Antibody design against a DprA winged helix domain

The target is a DprA winged helix domain-containing protein from Chthoniobacter. The site lies mostly on helices, with contributions from loops and strands. All structures and binding outcomes here are computed predictions, with no experiment behind them.

Target sequence: MTMDAHPKIPWPGTYLGRLQAVTLELRNCGAQASVEMLMERFSGVTPEQVEATLAALVLFGRVDKKGDLFVVTGKE

Starting antibody Fv: VH: EVQLVESGGGLVQPKGSLKLSCAASGFTFDDYNMNWVRQAPGKGLEWVARITSKILLGATYYADSVKDRFTISRDDSQSMLYLQMNNLKTEDTAMYYCVRSKSLDFDEPDDYYFAYWGQGTLVTVSA VL: DIQMTQSTSSLSASLGDRVTISCRASQDISNHLNWYQQKPDGTVKVLIYYASKLASGVPSRFSGSGSGTDYSLTISNLEQEDIATYFCQQYNSVTYTFGGGTKLEIK

Backbone model:
Amino acid sequence: MTMDAHPKIPWPGTYLGRLQAVTLELRNCGAQASVEMLMERFSGVTPEQVEATLAALVLFGRVDKKGDLFVVTGKE
Amino acid sequence: EVQLVESGGGLVQPKGSLKLSCAASGFTFDDYNMNWVRQAPGKGLEWVARITSKILLGATYYADSVKDRFTISRDDSQSMLYLQMNNLKTEDTAMYYCVRSKSLDFDEPDDYYFAYWGQGTLVTVSA
Amino acid sequence: DIQMTQSTSSLSASLGDRVTISCRASQDISNHLNWYQQKPDGTVKVLIYYASKLASGVPSRFSGSGSGTDYSLTISNLEQEDIATYFCQQYNSVTYTFGGGTKLEIK
Repeated sequence: MTMDAHPKIPWPGTYLGRLQAVTLELRNCGAQASVEMLMERFSGVTPEQVEATLAALVLFGRVDKKGDLFVVTGKE
Repeated sequence: EVQLVESGGGLVQPKGSLKLSCAASGFTFDDYNMNWVRQAPGKGLEWVARITSKILLGATYYADSVKDRFTISRDDSQSMLYLQMNNLKTEDTAMYYCVRSKSLDFDEPDDYYFAYWGQGTLVTVSA
Repeated sequence: DIQMTQSTSSLSASLGDRVTISCRASQDISNHLNWYQQKPDGTVKVLIYYASKLASGVPSRFSGSGSGTDYSLTISNLEQEDIATYFCQQYNSVTYTFGGGTKLEIK
């Protein structure tokens, strides 16, 4: 599957929407992705915004950081 | 007062190595993303590398021109930023600046600019 | 990396003039663009962030505009202190890039 086949998702305007959208896109990327990979899934976003959202997901235990990859822990 | 002081520049032959340091003071260092930016003599600015703050998990990013040759790192306990430069090329000749980016602010969207710059340290790569 | 092109490398103008410096991105950068001023002594400061927002302490004669891939910095009523090189910089990707710079000289 090529990444070019998916339309970009508008970056959500709310904190909760960002957490939900990033979690969903991590699952769509095979349950793991880099910041750069997630940047390609969204429009209107900066690396800092993706980084902040991922850091929150790590803090909440929904995602683990493994090197440059962020991996879904299976928690809901 | 924010201060950024670079050191470790000098003359080195191609394929050599150098490690640059930046001593930071006047702010809580681990709250901020840190960058290296360089400028070759008579040329424009080139971003080199970024390391994110402690709360953003210390992620690192590199320009394509230096990837796999340079390593950015930080020591938050000593408020130090580093750039390990390996396999140096003549194209790496430049003034290297330590640069503080702004941390994310919940109420300040898209405030991601290079706010504070050091004086620079000169790296010359010449046969 | 996203390429940033400033097609004009140097520009000469008179005191009191209005000048516009252009910057083009190789792809849409969604207004994630800053403008910096580098004085002849090498010091750098931000003028404009997020394409059009004026940084604190920067005179209102500086303004930014544009969207998508095309952006501009406008300087009204040029003053002697505006002798500098101006750089655009994008932060839309994990790798930041600067334009090549536009050197402004006062006649």

Numbering is sequential along each chain. Binder residues are marked heavy-chain or light-chain, and all others belong to the target. Each round applies swaps to the reference, the best design so far, which is initially the starting antibody.

Q: Round 1 tries heavy-chain Asn33→Asp + Leu104→Ile. The CDR-H1 asparagine grazes target Glu48, and the CDR-H3 leucine rests on Ala52. What happens?

A: The modelled interaction gets weaker. The aspartate sits near Glu48 and Glu51, probably repelling them, and the isoleucine has no stable contact. Heavy-chain Tyr112 also loses Thr46, although heavy-chain Arg50 gains a salt bridge to Glu48.

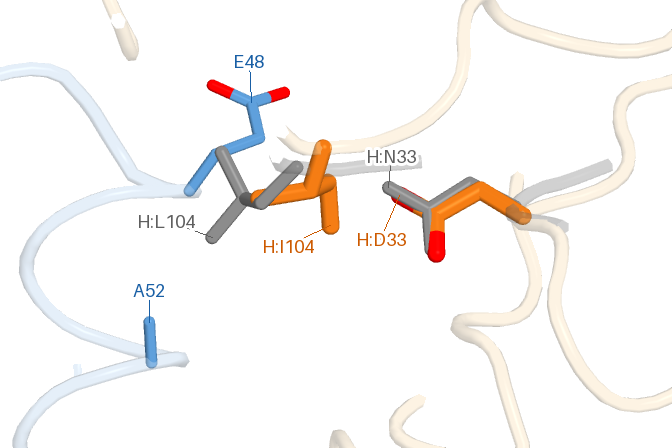
Heavy-chain Asn33→Asp + Leu104→Ile near Glu48 and Ala52, with old side chains gray, new ones orange and target residues blue. In every panel, a dashed line is a polar contact in that particular model; some don't hold up in repeat predictions, and the text doesn't count them.

Q: Round 2 makes heavy-chain Arg50→Lys + light-chain Val94→Pro. The CDR-H2 arginine forms a salt bridge with Glu51, and the CDR-L3 valine touches Glu36 and Pro47. How does it fare?

A: The pair is predicted to diminish binding greatly. No reliable complex emerges, so contacts cannot say whether lysine's shorter reach or proline's rigid backbone matters.

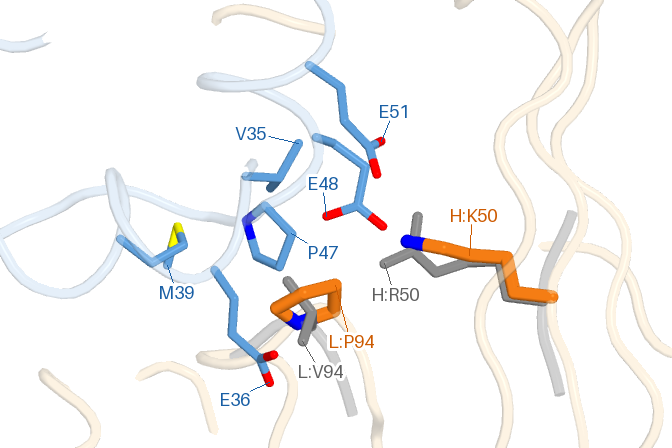
Heavy-chain Arg50→Lys + light-chain Val94→Pro with Glu36, Pro47, Glu48 and Glu51.

Q: Round 3 tries heavy-chain Arg50→Asn + light-chain Ser93→Met. The arginine pairs with Glu51, while the serine brushes Met39 and Pro47. What follows?

A: The modelled interaction gets much weaker, and the antibody cannot be placed with confidence. Losing the salt bridge is a plausible cause, though the bulkier methionine may contribute.

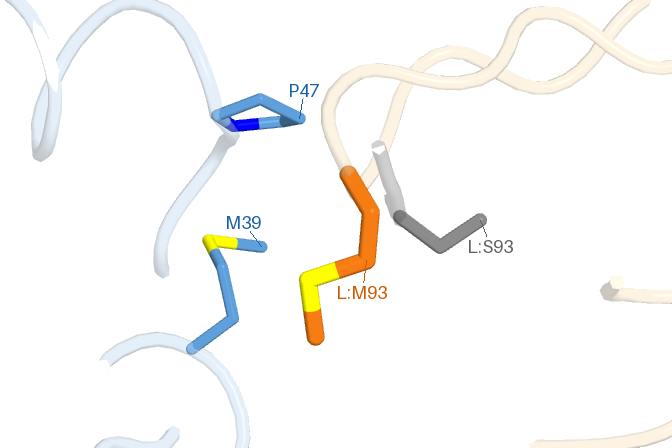
Light-chain Ser93→Met near Met39 and Pro47, overlaid on the reference pose.

Q: In round 4, the swaps are heavy-chain Leu57→Glu + light-chain Tyr96→Phe. The CDR-H2 leucine lies against Ala55, Val58 and Lys65, and the CDR-L3 tyrosine hydrogen-bonds to Glu48. What is the effect?

A: Predicted binding diminishes sharply, with no dependable pose. Placing a charge on a largely nonpolar patch and removing a hydrogen-bonding hydroxyl could both be costly.

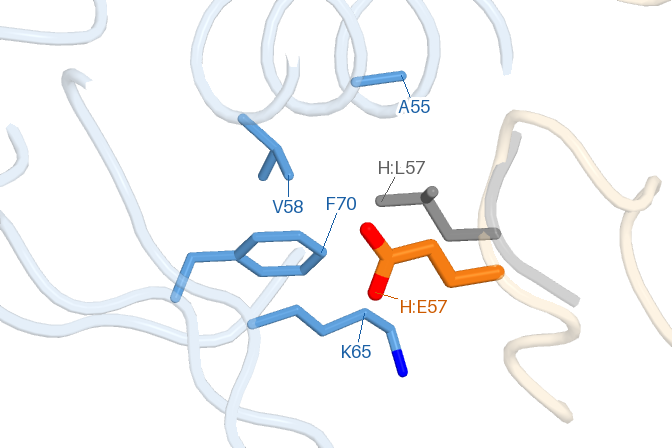
Heavy-chain Leu57→Glu near Ala55, Val58, Lys65 and Phe70, overlaid on the reference pose.

Q: Round 5 makes light-chain Thr95→Arg + Tyr96→Arg. The threonine has no lasting contact, and the tyrosine hydrogen-bonds to Glu48. What happens?

A: These swaps are predicted to boost binding, and the variant becomes the reference. Light-chain Arg95 forms a salt bridge with Glu36, and light-chain Arg96 forms one with Glu48. Matching these acidic residues with positive charge likely explains the gain, though neither swap is tested alone.

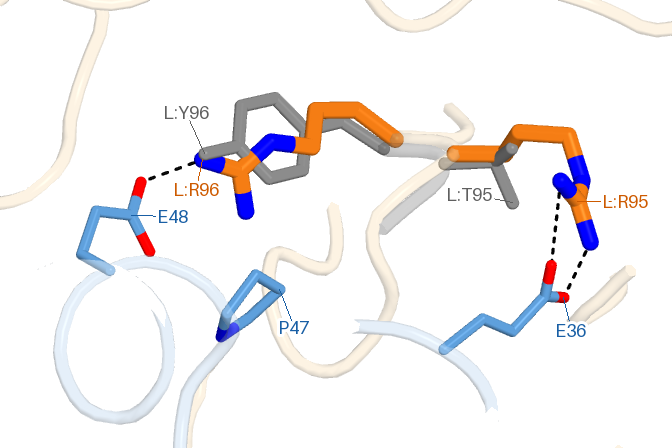
Light-chain Thr95→Arg + Tyr96→Arg with Glu36, Pro47 and Glu48.

Q: Round 6 tries heavy-chain Leu57→Glu + light-chain Tyr91→Leu. The original leucine covers Ala55, Val58 and Lys65, and the tyrosine meets Thr46. How does it compare?

A: The modelled interaction gets far weaker, leaving the pose uncertain. Glutamate on the nonpolar patch, shared with round 4, is the likelier culprit.

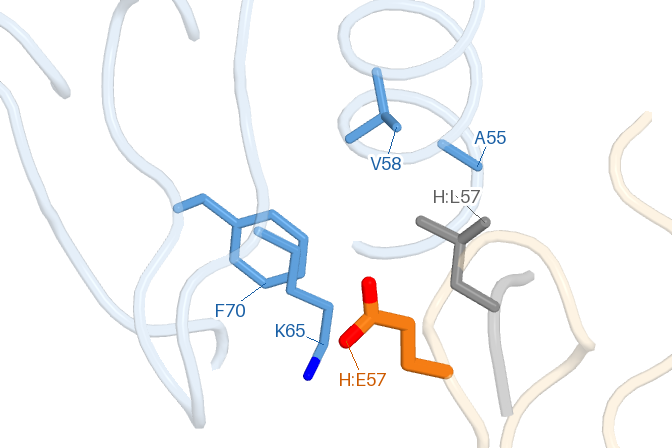
Heavy-chain Leu57→Glu with Ala55, Val58, Lys65 and Phe70.

Q: Round 7 brings heavy-chain Arg50→His + Tyr112→Glu. The arginine bridges to Glu51, and the CDR-H3 tyrosine lies on Thr46 and Glu48. What results?

A: The change is predicted to diminish binding. Histidine only skims Glu48, while the new glutamate presses against that same acidic residue. A lost salt bridge and added repulsion probably combine.

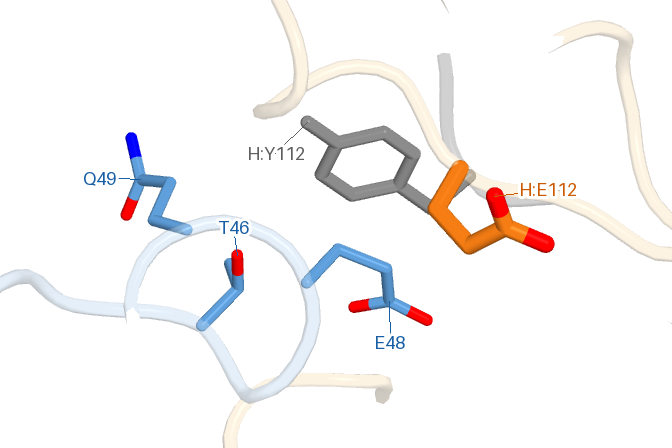
Heavy-chain Tyr112→Glu with Thr46, Glu48 and Gln49.

Q: Round 8 makes light-chain Arg95→Asn + Arg96→Glu, at the residues paired with Glu36 and Glu48. What is the outcome?

A: The modelled interaction gets much weaker, and no trustworthy arrangement is found. Both positive charges are gone, and the glutamate would presumably repel Glu48.

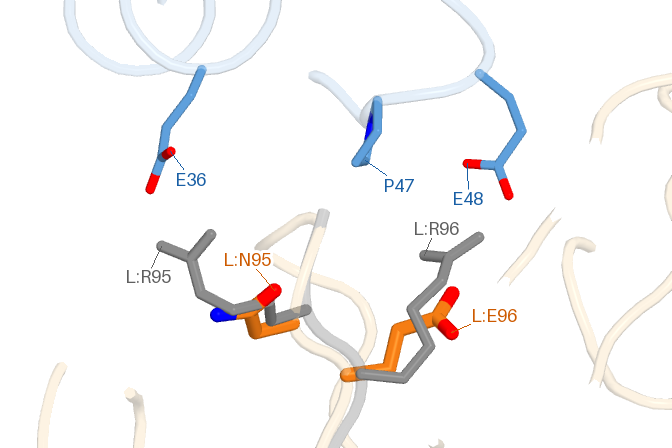
Light-chain Arg95→Asn + Arg96→Glu near Glu36, Pro47 and Glu48, overlaid on the reference pose.

Q: Round 9 tries light-chain Asn92→Tyr + Arg95→Lys. The asparagine lightly contacts Met39, Val45 and Pro47, and the arginine bridges to Glu36. What happens?

A: Predicted binding diminishes greatly. The tyrosine hydrogen-bonds to target Lys8, but the new lysine hardly reaches Glu36. Heavy-chain Leu56 loses Glu51 and light-chain His32 loses Val45. Lysine may be too short, or the large ring may shift the fit.

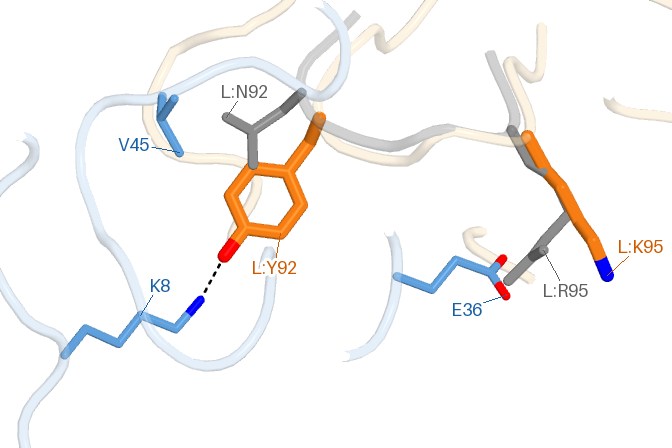
Light-chain Asn92→Tyr + Arg95→Lys with Lys8, Glu36 and Val45.

Q: Round 10 combines heavy-chain Asp107→Met + light-chain Arg95→Asn. The CDR-H3 aspartate touches and hydrogen-bonds to Tyr15, and the arginine pairs with Glu36. How does it fare?

A: The modelled interaction gets weaker. Neither new residue holds a contact, so the missing polar interactions are the likely cost.

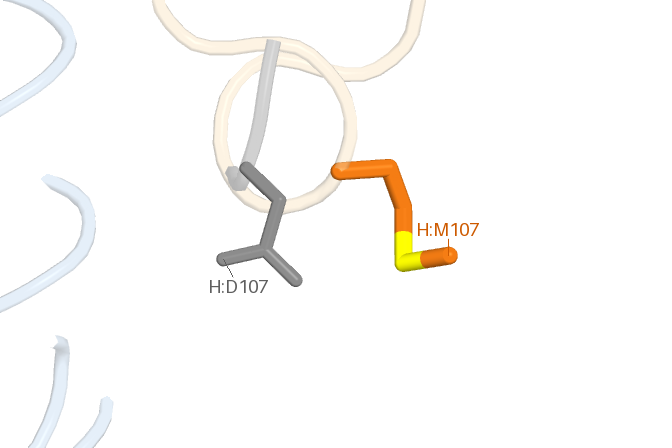
Heavy-chain Asp107→Met, with the reference binder overlaid on the new pose and no target residue close enough to draw.

Q: Round 11 makes heavy-chain Arg50→Ala + heavy-chain Leu56→Val + light-chain Arg96→Tyr. The arginines bridge to Glu51 and Glu48 respectively, and the leucine contacts Glu51 and Ala52. What follows?

A: The trio is predicted to diminish binding severely, and its placement is unresolved. Stripping positive partners from both glutamates seems the main problem.

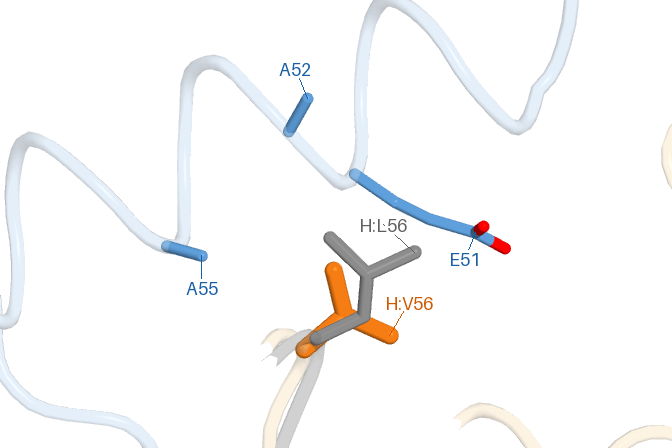
Heavy-chain Leu56→Val near Glu51, Ala52 and Ala55, overlaid on the reference pose.

Q: Round 12 tries heavy-chain Asn33→Ala + Asp107→Asn + Pro109→Ile. The asparagine grazes Glu48, the aspartate hydrogen-bonds to Tyr15, and the proline brushes Thr46 and Gln49. What is the effect?

A: The modelled interaction gets far weaker. None of the replacements keeps a steady contact, and heavy-chain Phe106 leaves Ala52, although heavy-chain Glu108 gains a salt bridge to Arg18. Removing proline may reshape CDR-H3.

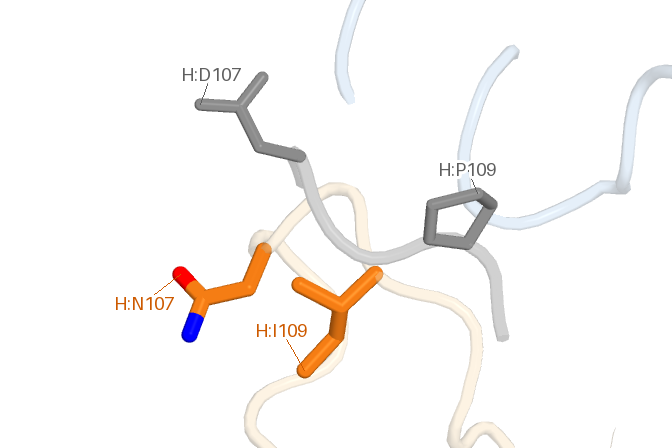
Heavy-chain Asp107→Asn + Pro109→Ile, with the reference binder overlaid on the new pose and no target residue within drawing range.

Q: Round 13 makes heavy-chain Gly58→Tyr + Ala59→Val in CDR-H2. The glycine has no stable contact, and the alanine just reaches Lys65. What results?

A: The modelled interaction gets stronger, and both swaps join the reference. The valine settles against Phe70, while the tyrosine only skims Lys65. Heavy-chain Tyr61 gains Val35, and heavy-chain Leu56 loses Glu51. Added hydrophobic contact probably accounts for the benefit.

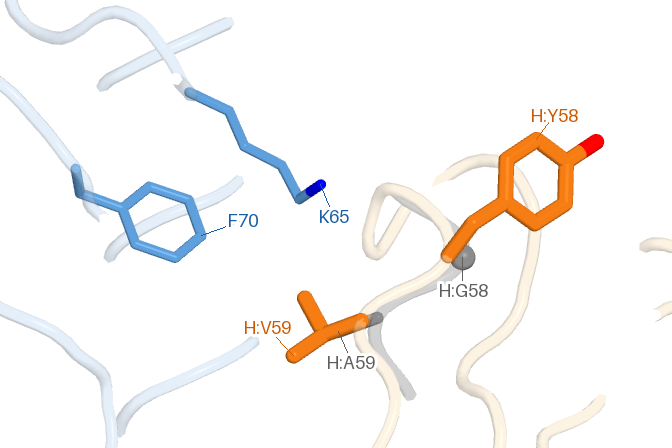
Heavy-chain Gly58→Tyr + Ala59→Val with Lys65 and Phe70.

Q: Round 14 tries heavy-chain Arg50→Val + heavy-chain Leu57→Ile + light-chain Tyr91→Leu. The arginine now bridges to both Glu48 and Glu51, the leucine covers Ala55, Val58 and Lys65, and the tyrosine meets Thr46. What happens?

A: Together they are predicted to diminish binding greatly. The valine and the new leucine make no lasting contact, and the isoleucine touches Ala55 and Phe70. Among several contact changes, the lost salt bridges probably weigh most.

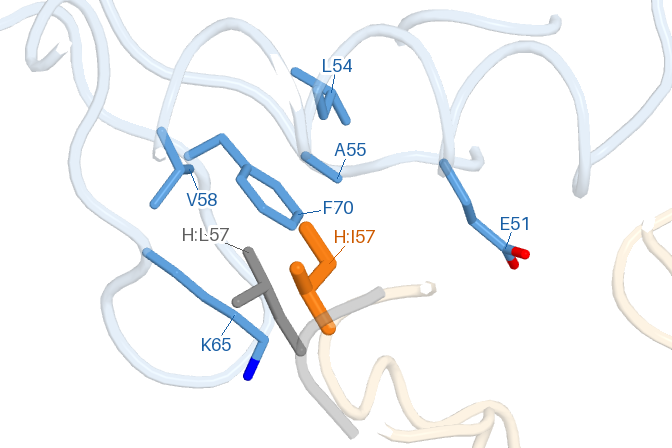
Heavy-chain Leu57→Ile with Ala55, Val58, Lys65 and Phe70.

Q: Round 15 brings heavy-chain Leu56→Arg + heavy-chain Tyr112→Arg + light-chain Tyr91→Thr. The leucine touches Ala52, both tyrosines touch Thr46, and the heavy-chain one also meets Glu48. How does it compare?

A: Predicted binding is about unchanged, so the reference stays. Heavy-chain Arg56 contacts Glu51 and Ala52, heavy-chain Arg112 adds a salt bridge to Glu48, and heavy-chain Thr60 hydrogen-bonds to Asp68. However, light-chain Thr91 misses Thr46, light-chain His32 loses Val45, and heavy-chain Phe106 loses Ala52. Gains and losses may cancel.

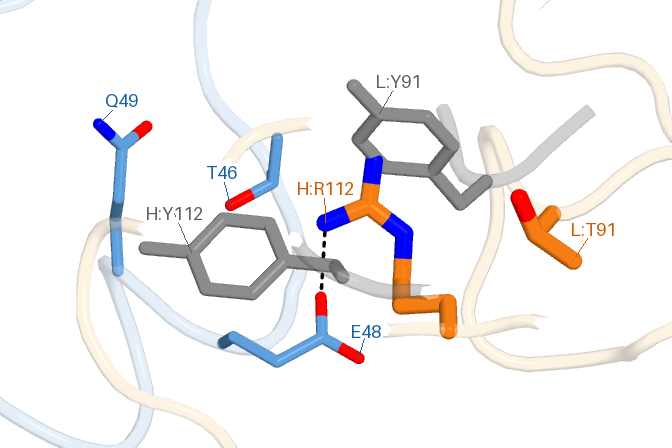
Heavy-chain Tyr112→Arg + light-chain Tyr91→Thr with Thr46, Glu48 and Gln49.

Q: Round 16 makes heavy-chain Leu57→Phe + Tyr112→Lys. The leucine sits on Ala55, Val58 and Lys65, and the tyrosine on Thr46 and Glu48. What follows?

A: The modelled interaction gets much weaker. Phenylalanine keeps the leucine's partners, lysine retains only Glu48 without a salt bridge, and heavy-chain Leu56 loses Ala52. Crowding by the ring is possible, but the contacts do not fully explain so large a drop.

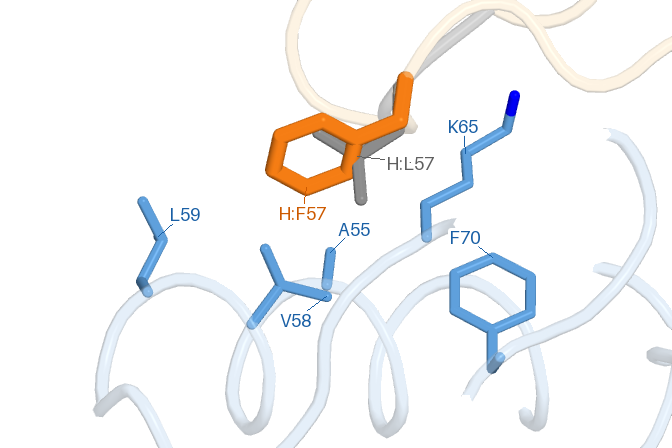
Heavy-chain Leu57→Phe with Ala55, Val58, Lys65 and Phe70.

Q: Round 17 tries heavy-chain Ile55→Ala + heavy-chain Ala115→Glu + light-chain His32→Phe. The isoleucine grazes target Ala55, the CDR-H3 alanine has no stable contact, and the CDR-L1 histidine lies along Gly44, Val45 and Thr46. What is the effect?

A: The swaps are predicted to boost binding and are carried forward. Phenylalanine covers the same loop, the new alanine still grazes target Ala55, and the glutamate finds no steady partner. Light-chain Asn92 gains a hydrogen bond to the Val45 backbone, heavy-chain Leu56 regains Glu51, and heavy-chain Leu104 meets Glu48. The interface may seat more snugly, but no single swap can be credited.

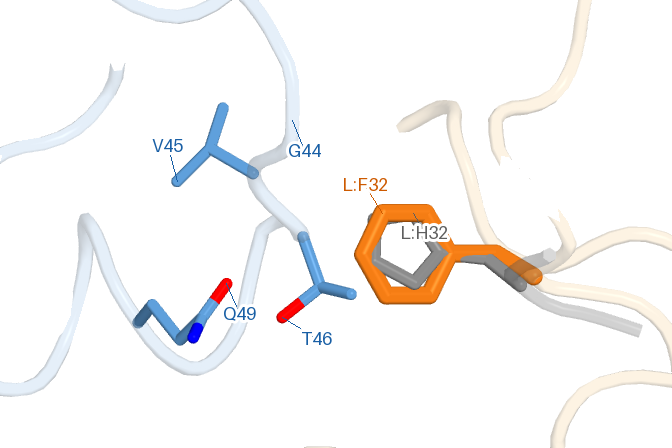
Light-chain His32→Phe with Gly44, Val45, Thr46 and Gln49.

The round 17 design is the best overall, with predicted binding far stronger than at the start. It carries heavy-chain Ile55→Ala + Gly58→Tyr + Ala59→Val + Ala115→Glu and light-chain His32→Phe + Thr95→Arg + Tyr96→Arg.

Final design: VH: EVQLVESGGGLVQPKGSLKLSCAASGFTFDDYNMNWVRQAPGKGLEWVARITSKALLYVTYYADSVKDRFTISRDDSQSMLYLQMNNLKTEDTAMYYCVRSKSLDFDEPDDYYFEYWGQGTLVTVSA VL: DIQMTQSTSSLSASLGDRVTISCRASQDISNFLNWYQQKPDGTVKVLIYYASKLASGVPSRFSGSGSGTDYSLTISNLEQEDIATYFCQQYNSVRRTFGGGTKLEIK

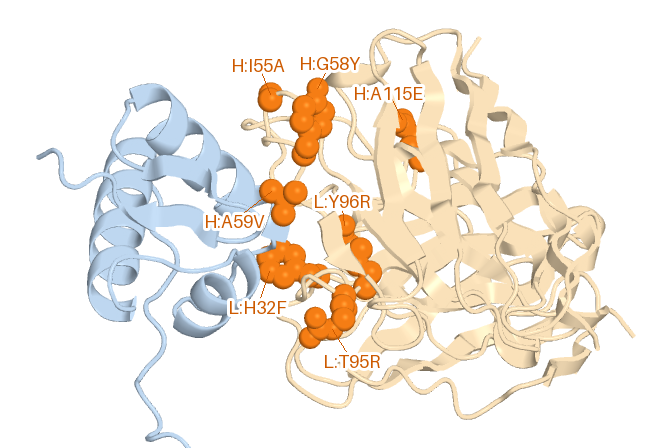
The final complex, with the target pale blue, the binder pale orange and side chains that differ from the start as orange spheres.

For this target, the predictions favor arginines facing the acidic residues: heavy-chain Arg50 for Glu48 and Glu51, light-chain Arg95 for Glu36, and light-chain Arg96 for Glu48. Beside them, they favor medium-sized hydrophobic side chains, with heavy-chain Leu57 on target Ala55, Val58 and Lys65, and heavy-chain Val59 on Phe70. Aromatic rings complete the modelled interface. Light-chain Phe32, light-chain Tyr91 and heavy-chain Tyr112 gather around Thr46, heavy-chain Phe106 covers Ala52, and heavy-chain Tyr61 in the framework hydrogen-bonds to Glu51.

The predictions disfavor acidic side chains near Glu48 and Glu51 or in place of heavy-chain Leu57, and replacement of the key arginines, even by lysine where it is tried. Because swaps always come in groups, each preference is an inference, as is the case for leaving heavy-chain Asp107 and Pro109 undisturbed.